Nanobody substitutions at the surface of a head decoration protein

The starting design was a 116-residue nanobody that the model could not place with confidence on its target, a head decoration protein. Every structure and binding verdict below came from computation, and none from experiment.

Target sequence: MKDYGKAENINFLASSKYVSYTYQISDEDVTANEQGRKIVKAGTPYPANDATAIGIVFTDTDVTQGPQPGAVLVDAWILEARLPVALAAAAKTSLAAKSDIKFKQNV

Starting nanobody: QLQLVESGGGLVQAGGSLRLSCTASGSAFSIGWFRQGPGKEREFVAYIRIKDGSTYYADSVKGRFTISRDNAKNTLYLQMNSLKSEDTAVYYCAARLGRYSPFDVWGKGTRVTVSS

Modelled complex:
């Protein structure tokens, strides 16, 4: 049975309908927090916040010990104002071209 | 702590060329250029991803501007060709420090004026 104990981390979904796939989440160039942990937050562009983006990280993924498998949204409606990090313009353009991610401004 | 210093701005005639430079005092995930024209919001121009050298351009500058870097000097260049009056702006070098970061580090800017 699946465990949805992190449902609060998905508050940026505008709809319960989404598609995700598992990708390897890289630890390269990820800044550690105050506790020394490298957390790739749910809601950040994958694989980077730039023109390579193909999806949105679905759940917080701890990569402190190296790359980890993680879910990446490729089809979803996203409440942009609720994302934890501002999307780079190049990332938004890439998502529009390479995924079915759509953004909704009304919260 | 990363610092970015732009240079190369100035006055140039329409149809002319100009090369901007941005010297970085440290490492970044990507470095690029934004610009802000008179009475306009700041807009993305181009960036380069440091690790693999891949480049990305705004549609308004594709084919006219080329971003490149000299790794030995930790310097980013923006070659601007076929300049138009609408390219008049303050050009800012900006950097992303991490894979998921927005552009959080900014230079002070260098002014480019394109005259008819």
């Amino acid at each position: 049975m699946k465990d949805y104990g992190k449902a609060e981390n998905i508050n940026f979904l505008a709809s319960s309908k989404y598609v995700s796939y598992t990708y390897q989440i890289s630890d390269e160039d990820v800044t550690a927090n105050e506790q020394g942990r490298k957390i790739v937050k749910a809601g950040t562009p994958y694989p980077a916040n730039d023109a390579t983006a193909i999806g949105i990280v679905f759940t917080d993924t701890d990569v402190t010990q190296g790359p980890q498998p993680g879910a990446v949204l490729v089809d979803a409606w996203i409440l942009e104002a609720r994302l934890p990090v501002a999307l780079a313009a190049a990332a938004k353009t890439s998502l529009a071209a390479k995924s079915d991610i759509k953004f909704k401004q009304n919260v | 702590q990363l610092q970015l210093v732009e240079s190369g701005g100035g006055l140039v005639q329409a149809g002319g060329s100009l090369r901007l430079s941005c010297t970085a005092s440290g490492s970044a995930f990507s470095i690029g250029w934004f610009r802000q024209g008179p009475g306009k919001e700041r807009e993305f121009v181009a960036y380069i991803r440091i690790k693999d050298g891949s480049t990305y351009y705004a549609d308004s500058v594709k084919g006219r501007f080329t971003i490149s870097r000299d790794n030995a000097k930790n310097t980013l260049y923006l070659q601007m060709n076929s300049l138009k009056s609408e390219d008049t702006a303050v050009y800012y070098c900006a950097a992303r420090l991490g894979r998921y970061s927005p552009f959080d580090v900014w230079g002070k800017g260098t002014r480019v004026t394109v005259s008819s």

Residues are numbered sequentially along each chain, not by an antibody scheme. Each variant was made from, and compared with, the best design so far, called the baseline.

1. Per the model, D52S, in the nanobody's second binding loop (CDR2), probably impaired recognition of the target. It exchanged a negative charge for a small hydroxyl group. Neither version had a reliable pose, so no contact could explain the difference, and the baseline kept Asp52.

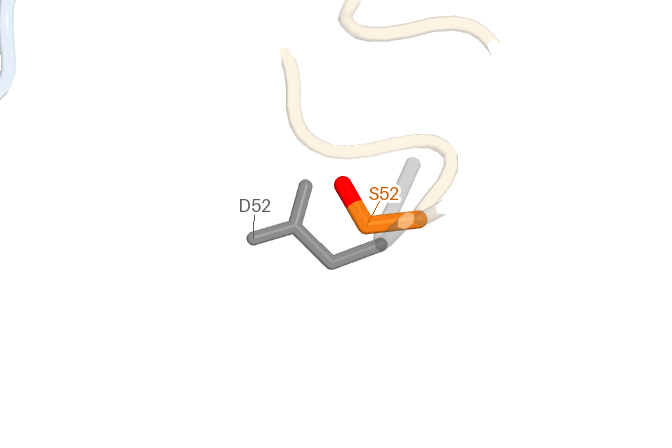
Close-up of D52S, with the old side chain gray and the new one orange; target residues, blue in these views, are here too distant to be drawn. Here and below, any dashes link polar atoms that lie close in one sampled model; the text counts only contacts that most of the models share.

2. The R99K variant, altered in the third loop (CDR3), received a computed verdict of detrimental. Lysine kept the positive charge but lacked arginine's flat guanidinium group, which can donate several hydrogen bonds. With neither design docked convincingly, the cause remained open. Arg99 stayed.

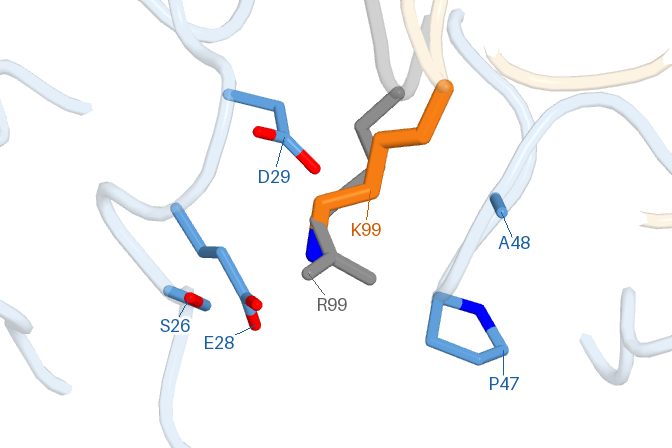
R99K beside target Ser26, Glu28, Asp29, Pro47 and Ala48.

3. The pairing of R49Y, at the start of CDR2, with G98D, in CDR3, seemed to hurt predicted binding. It removed a positive charge, added a negative one and gave up a flexible glycine. There was still no dependable pose to interpret, and neither substitution was kept.

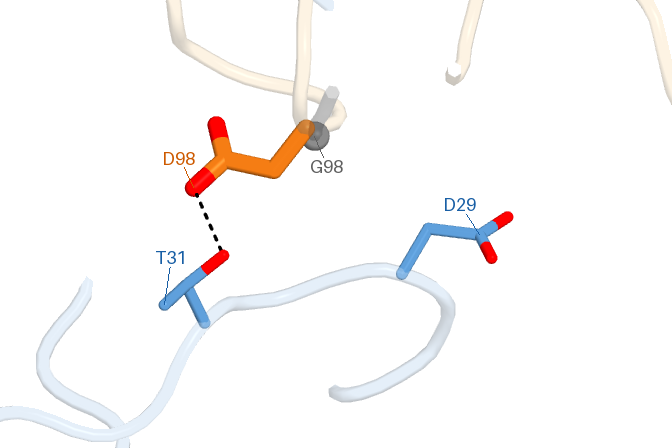
G98D with target Asp29 and Thr31.

4. Given R96Q, near the base of CDR3, the model expected improved binding. The nanobody now took up a defined pose, in which its Gln96 hydrogen-bonded to the backbone of target Asn49. A neutral amide plausibly suited this spot better than the longer, charged arginine. This variant became the baseline.

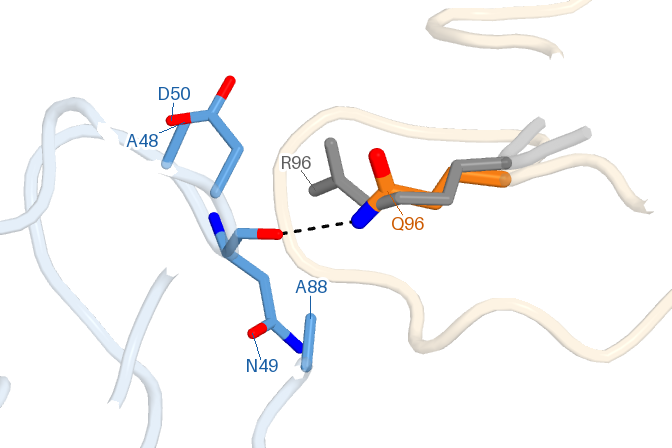
R96Q among target Ala48, Asn49, Asp50 and Ala88.

5. As for S101E, in CDR3, the prediction was weaker affinity. Binder Ser101 had used its backbone to hydrogen-bond to target Asn49, whereas Glu101 only grazed that residue. In this setting the glutamate apparently brought a charge to the interface without finding a partner for it. The baseline stood.

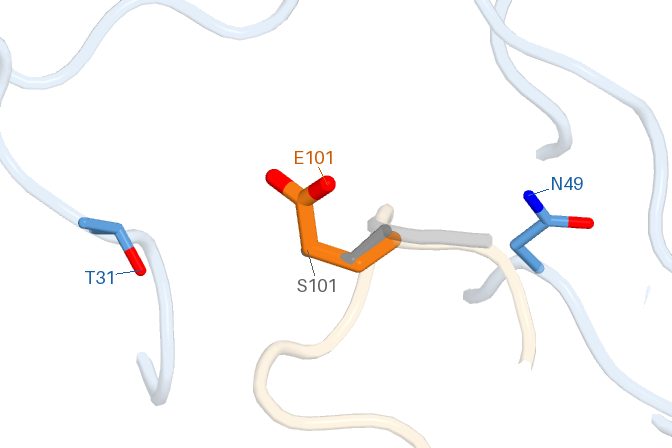
S101E near target Thr31 and Asn49.

6. Modelled next were F29V, in the first loop (CDR1), and R99S, which together appeared to impair binding severely. Binder Phe29 had rested against target Asp29 and Ala48. Binder Arg99 had formed salt bridges with target Glu28 and Asp29, bonded to the backbone of Glu28, Asp29 and Asn49, and lain along Pro47 and Ala48. With both side chains shortened, no reliable pose remained. Lost charge pairing was a likely contributor, though the two substitutions could not be separated. Both were dropped.

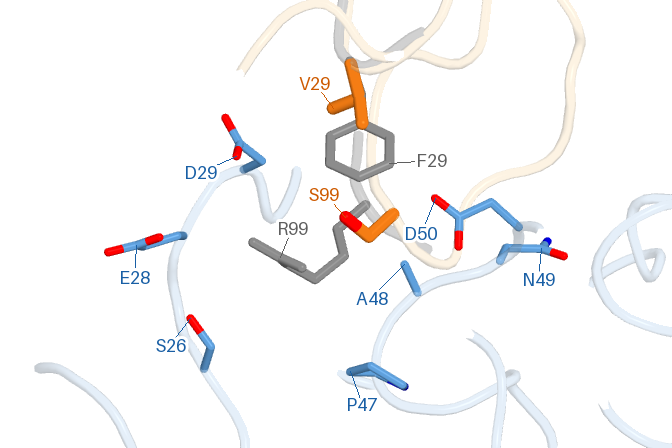
F29V and R99S overlaid on the earlier pose, with target residues including Glu28, Asp29 and Ala48.

7. Per the model, Y100L, in the middle of CDR3, probably impaired recognition by a wide margin. Binder Tyr100 had nestled among target Val30, Val40, Thr44, Pro45, Pro47 and Ala48, with hydrogen bonds to the Pro47 backbone and, through its own backbone, to Asn49. The leucine variant could not be placed confidently. Leucine is hydrophobic too, so this largely nonpolar patch seemed to need more than that, perhaps the reach and flat face of a ring. Tyr100 was retained.

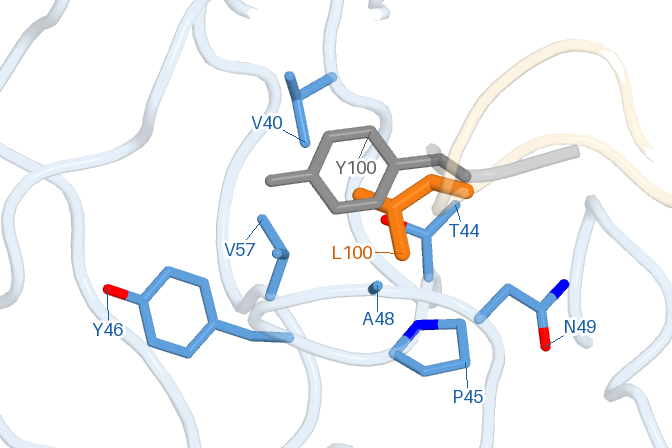
Y100L overlaid on the earlier pose, near target Val40, Thr44, Pro45 and Ala48.

8. For F103N, late in CDR3, the computed verdict was inconsequential. Binder Phe103 had leaned on target Ala88, which asparagine scarcely reached, while binder Tyr47 gained a hydrogen bond to target Asp50. Either the ring contributed little or the new bond offset its loss. The baseline kept Phe103.

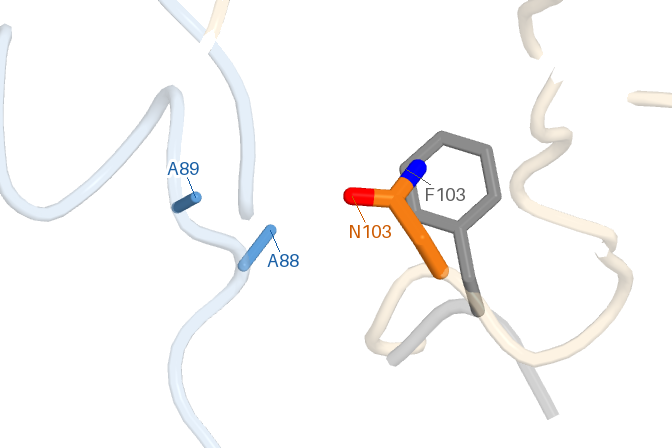
F103N beside target Ala88 and Ala89.

9. The Q96S substitution seemed to hurt predicted binding. Binder Gln96 had bonded to the backbone of target Asn49, and with serine the pose became uncertain. Serine was probably too short to span that gap. Since arginine had also fared worse than glutamine, the position appeared to favor a neutral hydrogen-bonding group at intermediate reach. Gln96 stayed.

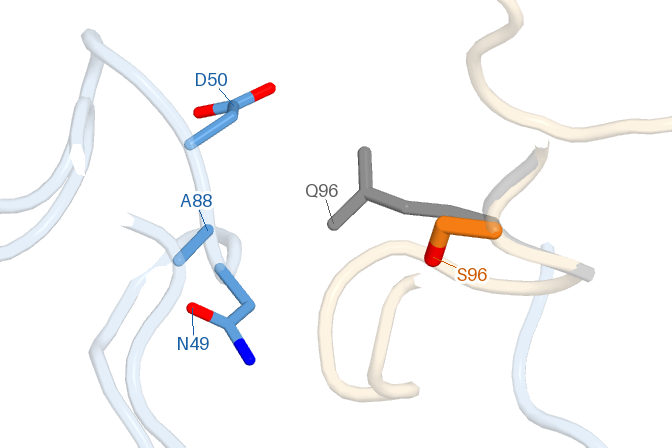
Q96S overlaid on the earlier pose, with target Asn49, Asp50 and Ala88.

10. Given R49N, P102F and F103I together, the model expected improved binding. In CDR3, Pro102 had touched only target Ala86, but Phe102 spread across Ala86, Leu87 and Ala88. Binder Tyr56 also picked up target Ala90. There were losses as well. Binder Arg49 had made a salt bridge to target Asp50 and a hydrogen bond to target Thr52, while its replacement only brushed Asp50. Binder Ile103 made no lasting contact, and Tyr100 lost its packing against target Ala48 and its backbone bond to target Asn49. Broader nonpolar coverage may have outweighed all this, although no substitution was tested alone. All three entered the baseline.

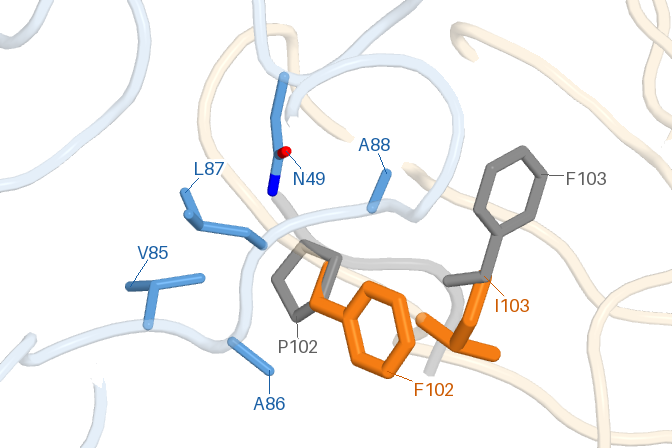
P102F and F103I with target Asn49 and the stretch from Val85 to Ala88.

11. As for S101E on this new baseline, predicted affinity fell. This time the residue's backbone bond to target Asn49 survived, so losing that bond could not be the general explanation. The glutamate side chain again gained no partner, and neighboring Tyr100 lost contact with target Pro45, suggesting a small disturbance of the loop. Ser101 remained.

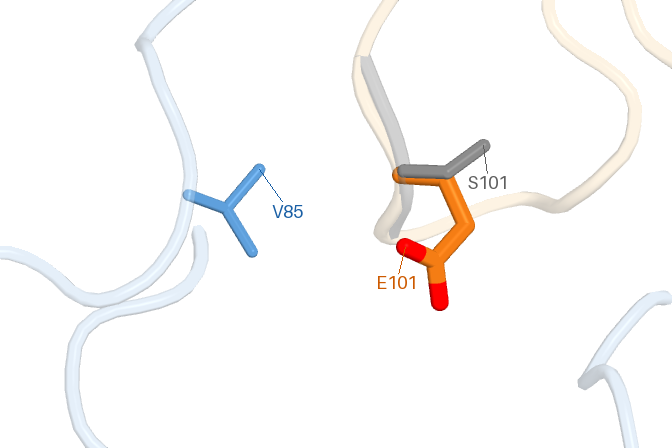
S101E with target Val85.

12. The model then assessed R99Y with Y100G, and the pair appeared to impair binding greatly. Tyrosine could not replace the salt bridges from binder Arg99 to target Glu28 and Asp29, and glycine left no side chain to cover the valines and prolines beneath Tyr100. No settled pose emerged. Either loss might have been enough, and the baseline was unchanged.

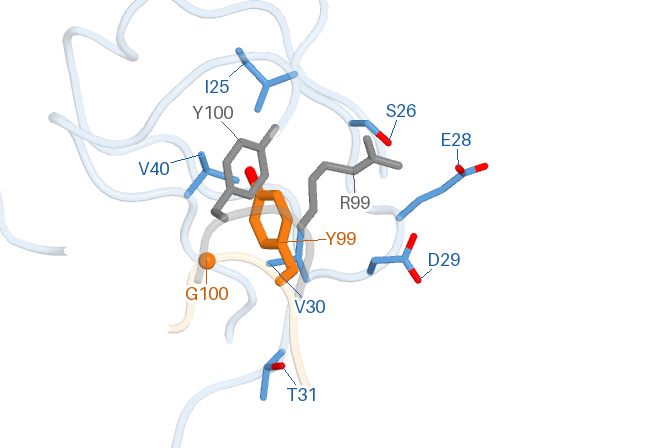
R99Y and Y100G overlaid on the earlier pose, near target Glu28, Asp29, Val30 and Val40.

13. Per the model, the combination of R99G, Y100F and F102Y probably impaired recognition drastically. The contacts of all three CDR3 residues gave way to an uncertain pose. Two substitutions merely removed or added a ring hydroxyl, whereas glycine deleted the side chain that had paired with target Glu28 and Asp29. That made R99G the chief suspect, but it did not show that the aromatic swaps were harmless. None was carried forward.

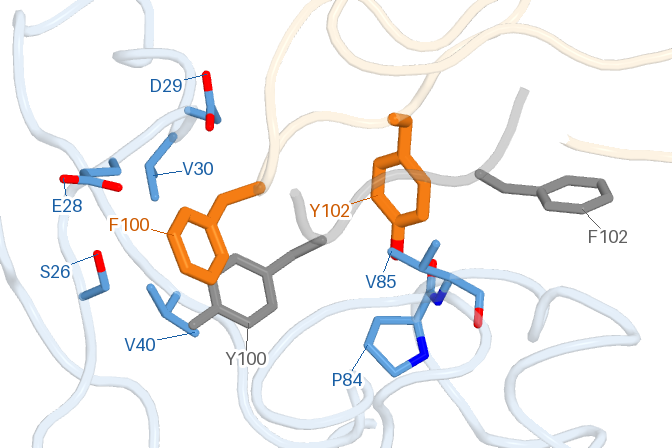
Y100F and F102Y overlaid on the earlier pose, with target residues including Asp29, Val30, Val40 and Val85.

14. The Y56E variant, altered just past CDR2, drew a computed verdict of highly detrimental. Binder Tyr56 had lain against target Ala51 and Ala90 and hydrogen-bonded to Thr93, the latter two in a helix. With glutamate, the model found no trustworthy placement. A carboxylate is a poor cover for alanine methyl groups, and nearby target Asp50 may also have repelled it. Tyr56 stayed.

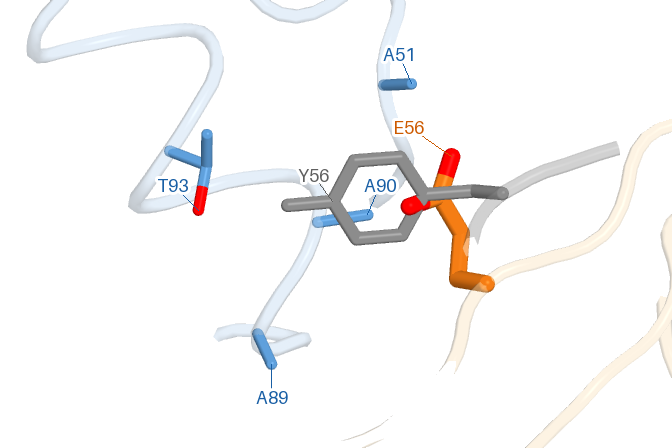
Y56E beside target Ala51, Ala89, Ala90 and Thr93.

15. Combining F29Y with F102P seemed to hurt predicted binding badly. Binder Phe29 had contacted target Asp29 and Ala48, and Phe102 had covered target Ala86 through Ala88; the variant had no clear pose. Losing the Phe102 ring was a plausible cause. Proline had been compatible with a pose earlier, but that design still had Arg49 and Phe103, which may have compensated. The baseline held.

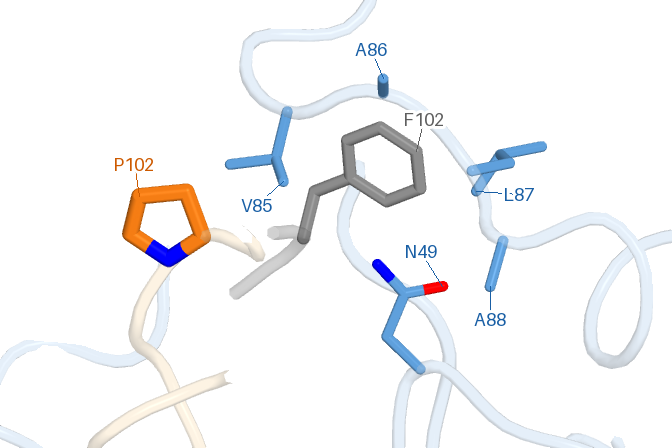
F102P overlaid on the earlier pose, with target Asn49 and Val85 through Ala88.

16. Given F29Y with D52S, the model expected improved binding. Binder Tyr29 preserved the ring's packing against target Asp29 and Ala48 and added a hydrogen bond to Asp50, a natural partner for a hydroxyl. Binder Arg99 switched from packing against target Pro47 to bonding with its backbone. Binder position 52 had no persistent contact before or after, so the contacts pointed to Tyr29, though removing a negative charge near an acidic surface could also have helped. Both substitutions joined the baseline.

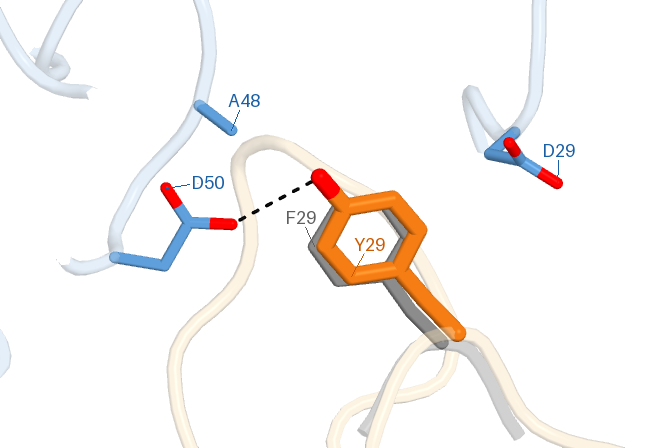
F29Y with target Asp29, Ala48 and Asp50.

17. As for S101E together with I103F, predicted affinity rose. Binder Glu101 kept the backbone bond to target Asn49 and now also hydrogen-bonded to target Thr31, a partner it had lacked in both earlier attempts. The restored Phe103 lightly touched target Ala88, where isoleucine had made no stable contact. Phe103 or the altered baseline may have positioned the loop so that glutamate could reach Thr31, but the credit could not be divided. Both were kept.

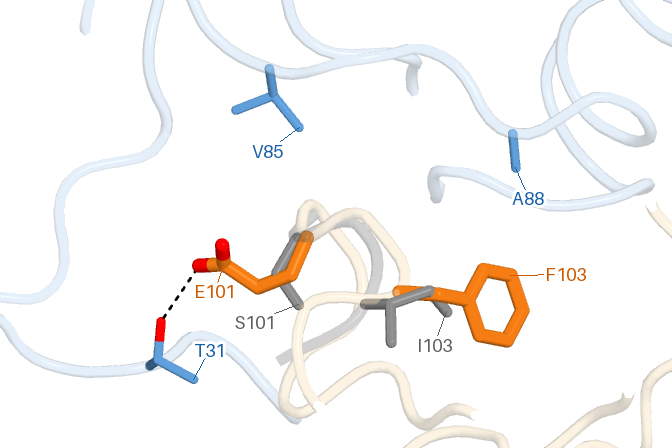
S101E and I103F with target Thr31, Val85 and Ala88.

18. Modelled on this baseline, Y100L appeared to impair binding sharply. Binder Tyr100 had still covered target Val30, Val40, Thr44, Pro45 and Pro47, and leucine again left the pose unresolved. The tyrosine no longer showed its earlier hydrogen bonds, which strengthened the inference that its size and shape mattered. The substitution was discarded.

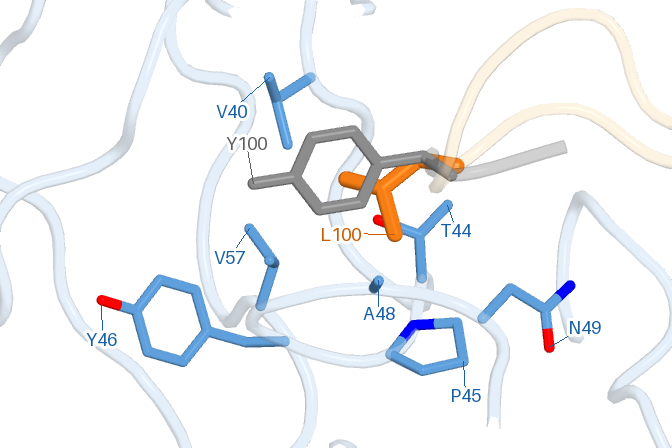
Y100L overlaid on the earlier pose, with target residues including Val40, Thr44 and Pro45.

The best design overall was variant 17, which carried F29Y, R49N, D52S, R96Q, S101E and P102F. It ranked far above the starting design, and its interface was predicted with confidence.

Final nanobody: QLQLVESGGGLVQAGGSLRLSCTASGSAYSIGWFRQGPGKEREFVAYINIKSGSTYYADSVKGRFTISRDNAKNTLYLQMNSLKSEDTAVYYCAAQLGRYEFFDVWGKGTRVTVSS

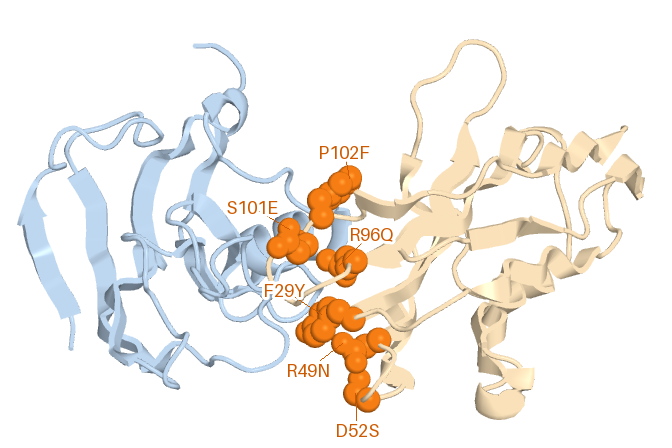
The whole final complex, with the target pale blue, the binder pale orange and side chains that differ from the start as orange spheres.

The predictions favored a binder whose CDR3 carried most of the interface. They preferred Gln96 to reach the backbone of target Asn49, and Arg99 to pair with the acidic loop at target Glu28 and Asp29. They also favored large rings on nonpolar surfaces, with Tyr100 on target Val30, Val40, Thr44, Pro45 and Pro47, and Phe102 on target Ala86 through Ala88. Support for Gln96 and Tyr100 came from single substitutions, while that for Arg99 and Phe102 rested mainly on contacts and combined changes.

Around this core, the favored design set Tyr29 against target Asp29, Ala48 and Asp50, and Tyr56 against target Ala51 and Ala90. Three binder residues that were never varied completed the site: framework Phe44 on target Ala89, Tyr47 on target Asp50, Ala51 and Ala90, and Lys51 in a salt bridge with target Asp29.

Binder position 103 seemed tolerant, and glutamate at 101 was favored only in the design where it reached target Thr31. The predictions argued against leucine at 100, glutamate at 56, serine or arginine at 96, and every variant that gave up Arg99 or Phe102.